Student: How does a binder grip a surface that mixes greasy side chains with charges of both signs? The target is a Chitinophagales phosphopantetheine adenylyltransferase, paired with a 64-residue minibinder.

Target: MKIAVFPGSFDPITIGHVDLIERGLNIFDQIIVAIGNNTNKKYLFDIEKRKRFIEKIFEGRQGIQIKHYDTLTVDFCKSVNARYILRGLRSGIDFEYEKTIAMLNKNLNPDIETVCLVSRPELSHISSTVVREIIMHNGKINRFVHTKIADDLQNPIF

Starting binder: DETNEEFRKLLEIIEEKLAALQKQYNDFKEDDGSRPNFMFLDIIENYIDKLEELLEILEQLINQ

Co-folded model of the target and the binder:
Amino acid sequence: MKIAVFPGSFDPITIGHVDLIERGLNIFDQIIVAIGNNTNKKYLFDIEKRKRFIEKIFEGRQGIQIKHYDTLTVDFCKSVNARYILRGLRSGIDFEYEKTIAMLNKNLNPDIETVCLVSRPELSHISSTVVREIIMHNGKINRFVHTKIADDLQNPIF
Amino acid sequence: DETNEEFRKLLEIIEEKLAALQKQYNDFKEDDGSRPNFMFLDIIENYIDKLEELLEILEQLINQ
């Protein structure tokens, strides 16, 4: 059984992330969408909201679990019996950083492999940072996020 | 040992890059004469995130 961890802040999850997760299910038997909780980072959405957005998108979908973690990614992989880390590449500069991250993670745990998927060209401009900036400037985010969560993301009560 | 020394050198480089990027981010956010450039913020925040991940891994490698 091939289990991959797809780590990120998902603040919030974007259609770029959704695309990578869906394409990853053609490679892996299970994908654990792993929500990082970095105490040094300020998030727009708290961790339970970030988890609920992802759960809503993938409700009823086989082969997907949503968890959060606060350890090193390779240690989390070990704890859930995942041998793979799935990453996305939006640019050539992403590759240089992702290559270095993967090499150092291999040093920490040689049993873990990093697999990178190249983002679709039409999605490469989409990121959580852009979505958060649009929200804070009262713009519309429908084109950047899954339809199931678009209204939730722009409702200040959620 | 000699491997830890190489990791410490890389750690110092990453810390310097991270500090420079944080300053650049903060300076951009404080400049009222500039309109928000969402793509520039995306680029900078993406690099900050990757450097923070590298820092976390290196600290573990040095301390294990």

Tutor: It has to cover nonpolar patches without stranding charged groups away from water. Here the binder's second helix makes most of the contacts. All structures and binding outcomes we discuss are computed, not measured.

Student: Is asparagine in place of the binder's Glu45 better or worse?

Tutor: Worse; predicted binding drops. Asparagine keeps the hydrogen bond to the target's Thr129 but loses the salt bridge to Arg132, so the charge probably matters.

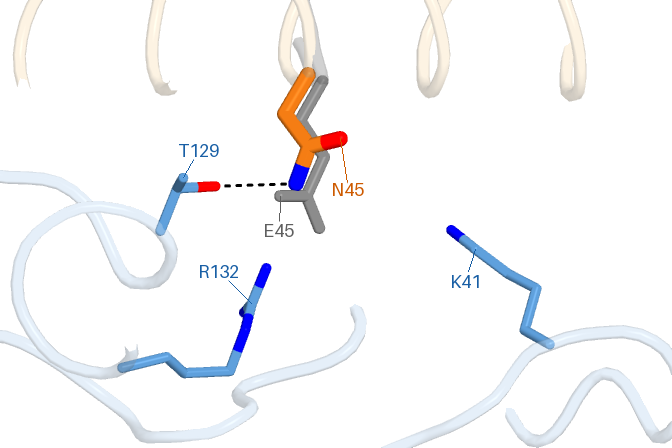
Asparagine replacing Glu45 near Thr129 and Arg132, with the old side chain gray, the new orange and target residues blue. Throughout, dashed lines are the polar contacts of just the one model drawn; a bond that most other predictions lack is treated as absent in the text.

Student: Does serine in place of Asp42 weaken or strengthen binding?

Tutor: Neither; it's predicted to hold steady. Serine gives up the salt bridge to the target's Arg90, but still hydrogen-bonds to Ser127 and touches Thr129 instead of Val130. That bridge seems dispensable, though the running best keeps Asp42.

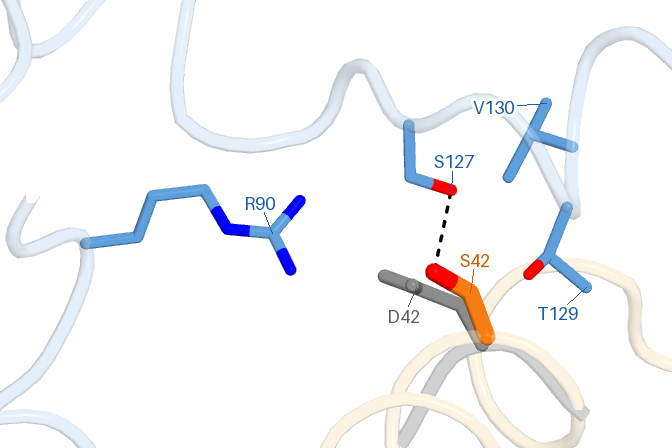
Serine replacing Asp42, with the target's Arg90, Ser127, Thr129 and Val130.

Student: With lysines in place of the binder's Phe38 and Leu41, is binding kept, gained or lost?

Tutor: Likely lost, by a wide margin. Phe38 covers the target's Val130, Glu133 and Ile134; lysine reaches only Glu133, which position 41 now scarcely grazes. The binder's Lys29, Pro36 and Met39 lose contacts too. Charges plausibly suit this greasy patch poorly, but neither swap can be singled out.

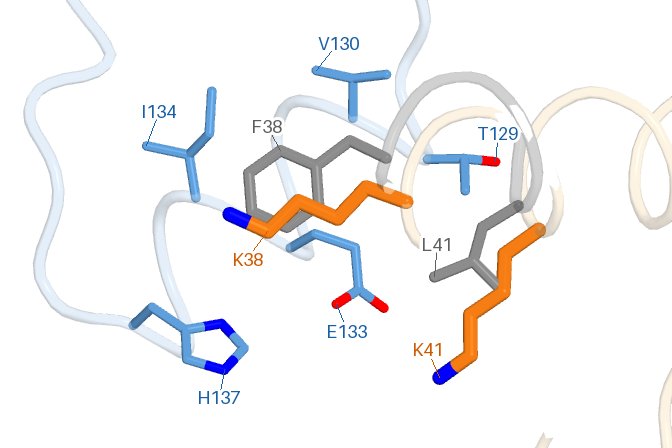
Lysines replacing the binder's Phe38 and Leu41, with the target's Val130, Glu133 and Ile134.

Student: Does leucine in place of Phe38 bind more tightly than the running best?

Tutor: No, predicted binding is essentially unchanged. Leucine still covers the target's Val130 and Glu133, though it misses Ile134 and the binder's Met39 leaves His125. A ring appears optional.

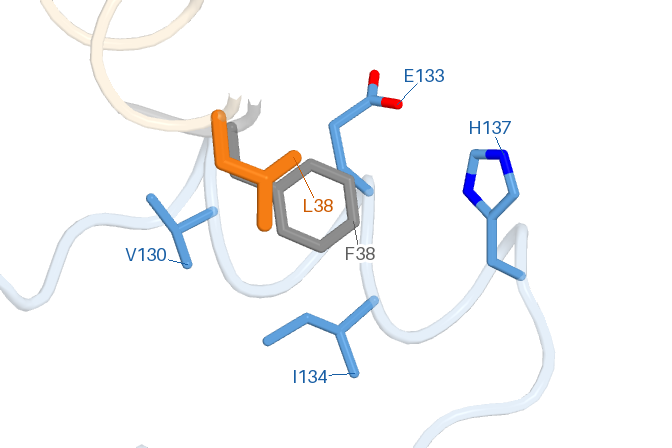
Leucine replacing Phe38, with the target's Val130, Glu133 and Ile134.

Student: Rate tyrosine in place of Glu45.

Tutor: Very harmful, most likely. The ring rests on the target's Thr129 with no hydrogen bond there and no bridge to Arg132, and the binder's Lys29 loses its bridge to Glu133. Forfeiting more polar contacts than asparagine may explain the steeper fall.

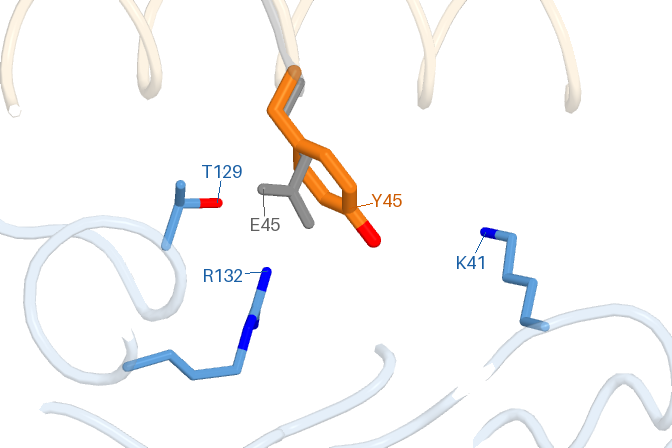
Tyrosine replacing Glu45, with the target's Thr129 and Arg132.

Student: Should I expect better or worse from leucine in place of Phe7 with phenylalanine in place of Leu10?

Tutor: Neither, the prediction is about the same. Both first-helix residues originally just brush the target's Leu104, and Phe7 also Asn107. Leu7 has no lasting contact while Phe10 meets Thr100, perhaps an even trade.

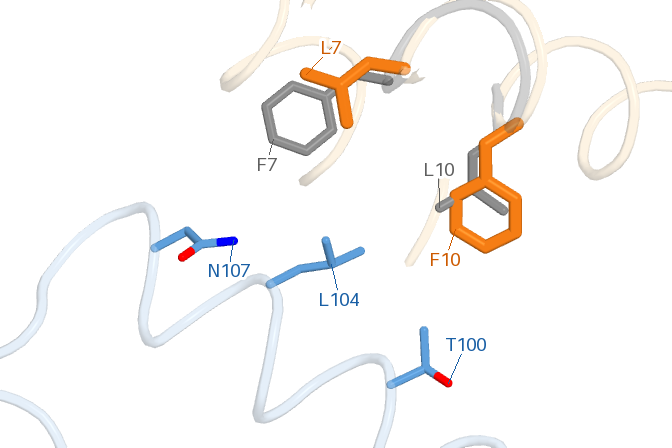
Leucine replacing Phe7 and phenylalanine replacing Leu10, with the target's Thr100, Leu104 and Asn107.

Student: Does methionine in place of Lys50 strengthen or weaken binding?

Tutor: It weakens it, in the model. Lysine sits near the target's like-charged Arg87, but bridges to Glu98 and lies against Asp94 and Tyr97. Methionine touches only Tyr97 and Ile101. The lost attraction apparently outweighs any relief from repulsion.

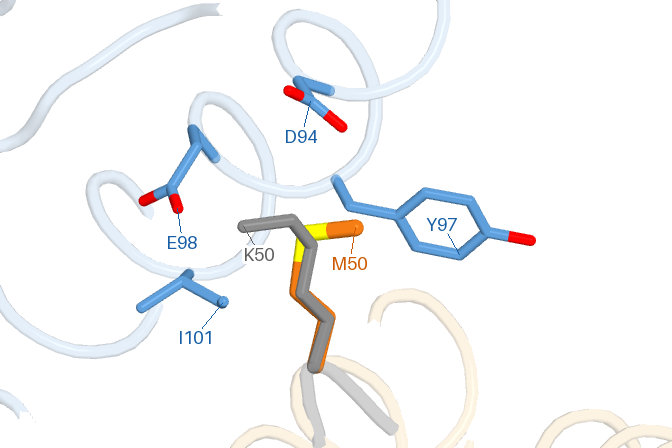
Methionine replacing Lys50, with the target's Asp94, Tyr97, Glu98 and Ile101.

Student: Would isoleucine in place of Leu51 keep, gain or lose binding?

Tutor: Likely lose it. Both rest against the target's Tyr97, and the binder's Leu54 now joins them, so the contacts don't explain the drop.

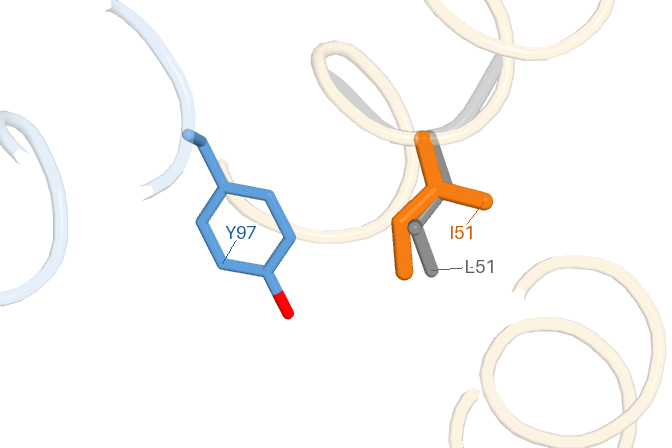
Isoleucine replacing Leu51, with the target's Tyr97.

Student: Is a candidate with methionine in place of Gln60 and lysine in place of Leu61 tighter?

Tutor: No; predicted binding is far weaker. Position 60 keeps the target's Leu72 but loses Leu108. Lys61 hydrogen-bonds to Asn107 and still touches Leu108, but abandons Leu104. Uncovering those leucines may be the cost, with either swap or both responsible.

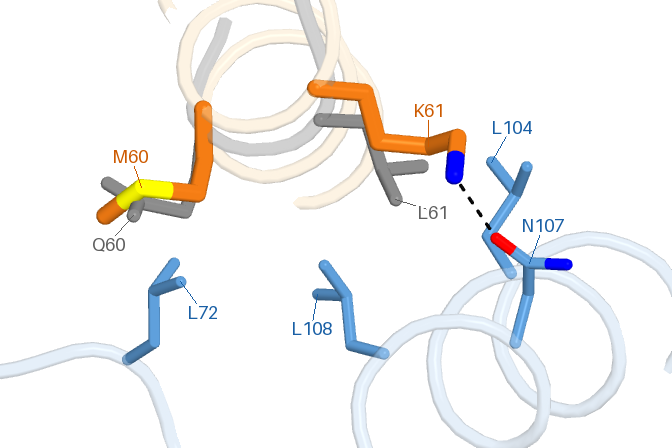
Methionine replacing Gln60 and lysine replacing Leu61, with the target's Leu72, Leu104, Asn107 and Leu108.

Student: How does lysine in place of Asp42 rate?

Tutor: Severely harmful, most likely. No reliable bound arrangement emerges, so its contacts are unknown. Since serine is tolerated, I suspect lysine's length or its positive charge near the target's Arg90, rather than the missing bridge alone.

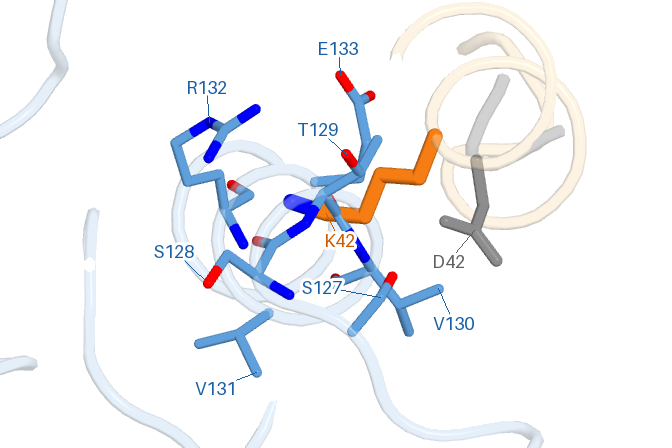
Lysine replacing Asp42, overlaid on the earlier design's pose near the target's Ser127, Thr129 and Val130.

Student: Better or worse with methionine in place of Glu56 and histidine in place of Leu61?

Tutor: Worse, by prediction. Position 56 still touches the target's Leu72. Histidine keeps leucine's partners, Leu104, Asn107 and Leu108, and adds a hydrogen bond to Leu104's backbone. A polar ring may suit that greasy surface less, but neither swap is isolated.

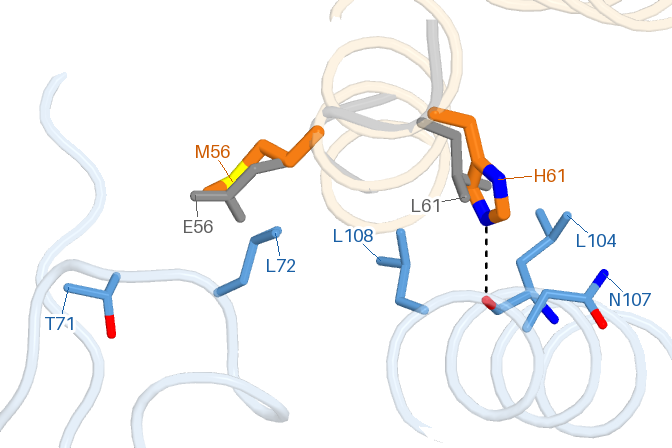
Methionine replacing Glu56 and histidine replacing Leu61, with the target's Leu72, Leu104, Asn107 and Leu108.

Student: Does tyrosine in place of Phe7 weaken or strengthen binding?

Tutor: It's predicted to strengthen it. Where phenylalanine only grazes the target, tyrosine hydrogen-bonds to Asn107, presumably through its added hydroxyl. The binder's Ile57 also picks up the target's Asn105. This candidate becomes the running best.

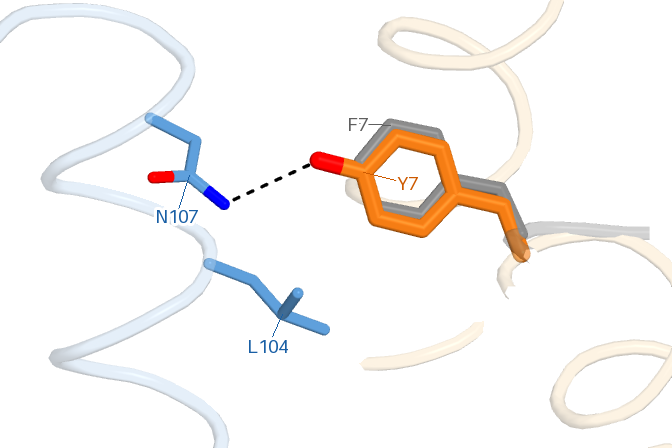
Tyrosine replacing Phe7, with the target's Leu104 and Asn107.

Student: Do serine in place of Asp42 and leucine in place of Ile57 keep, gain or lose binding?

Tutor: They likely lose it. Serine again drops the target's Arg90, though the binder's Asn46 now hydrogen-bonds to it. Leu57 adds Ile101 to its contacts, while the binder's Gln60 loses Leu108. Serine's earlier neutrality casts suspicion on leucine without proving it.

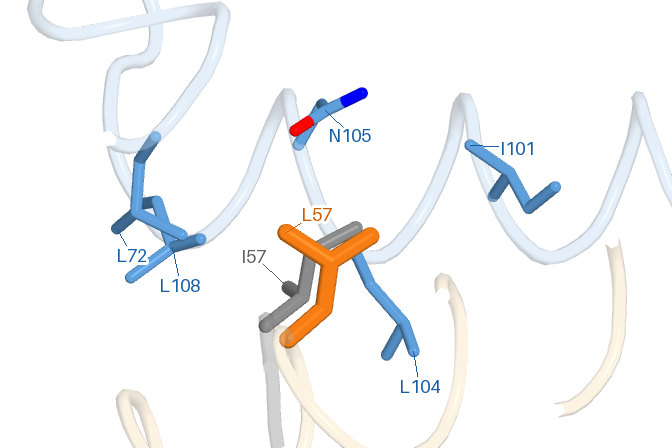
Leucine replacing Ile57, with the target's Ile101, Leu104, Asn105 and Leu108.

Student: Does valine in place of Ile57 bind more tightly?

Tutor: No; computed binding is weaker. Valine touches the same target residues, Leu104, Asn105 and Leu108, but being a carbon smaller may fill the space less snugly.

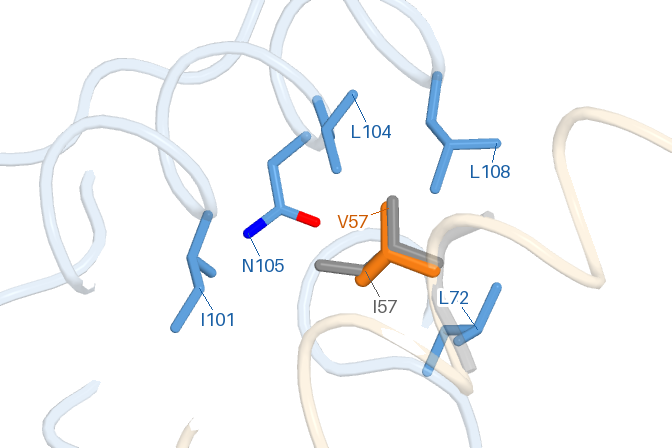
Valine replacing Ile57, with the target's Leu104, Asn105 and Leu108.

Student: Rate glutamate in place of Tyr47 with isoleucine in place of Leu54.

Tutor: Beneficial, most likely. Tyr47 lies against the target's Ile93 and Tyr97; glutamate leaves Ile93 but hydrogen-bonds to Tyr97. Ile54 keeps leucine's partners, Thr100 and Ile101. The new bond may outweigh some packing lost elsewhere, but credit belongs to the pair. Both swaps enter the running best.

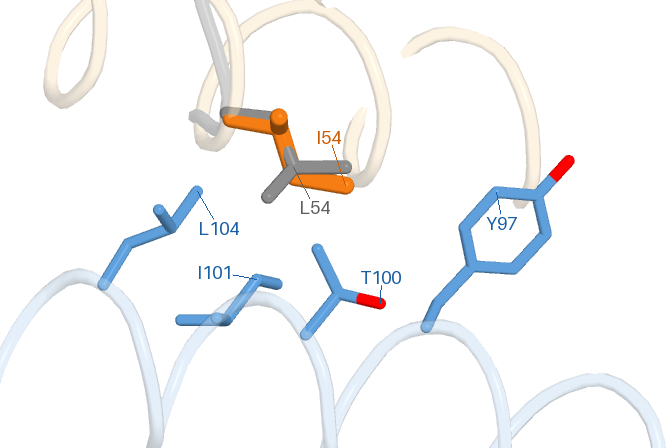
Isoleucine replacing Leu54, with the target's Tyr97, Thr100 and Ile101.

Student: Is tyrosine in place of Phe38 better or worse than the running best?

Tutor: Neither; it's predicted to be about the same. Either ring covers the target's Val130, Glu133 and Ile134, and the hydroxyl finds no target partner. Phe38 stays.

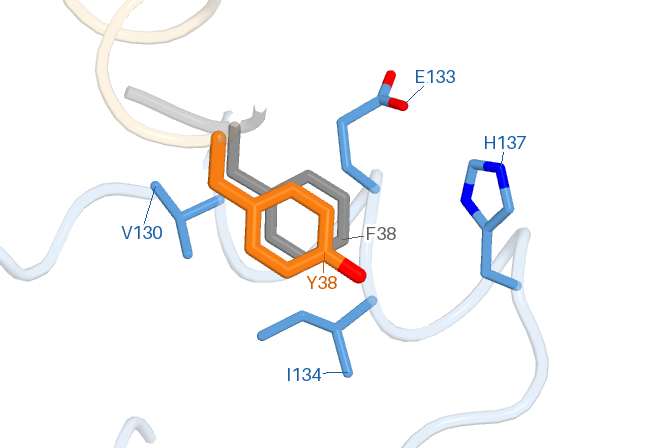
Tyrosine replacing Phe38, with the target's Val130, Glu133 and Ile134.

Student: Which design is best overall?

Tutor: The one carrying Tyr7, Glu47 and Ile54. It has a confidently modelled interface and is predicted to bind better than the start.

Its sequence: DETNEEYRKLLEIIEEKLAALQKQYNDFKEDDGSRPNFMFLDIIENEIDKLEEILEILEQLINQ

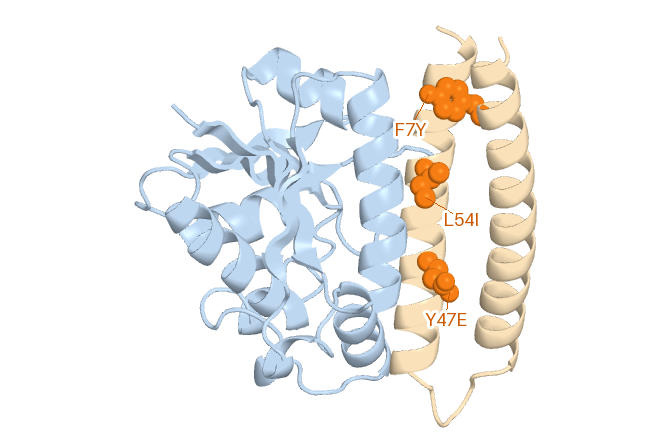
The whole final complex, with the target pale blue, the binder pale orange and changed side chains as orange spheres.

Student: What does this target want from a binder?

Tutor: The predictions favor nonpolar cover in two places: an aromatic or leucine at binder position 38 over the target's Val130, and Ile57 and Leu61 against its Leu104 and Leu108. Between them, they favor Leu51 on the target's Tyr97, and Glu47 together with Ile54.

They also favor matched polar partners: the binder's Glu45 for Arg132, Lys50 for Glu98, Tyr7 for Asn107, and aspartate or serine at 42 for Ser127. They disfavor lysine at 42, neutral replacements at 45 or 50, shrinking 57, and the paired swaps that bring lysine or histidine onto the greasy patches.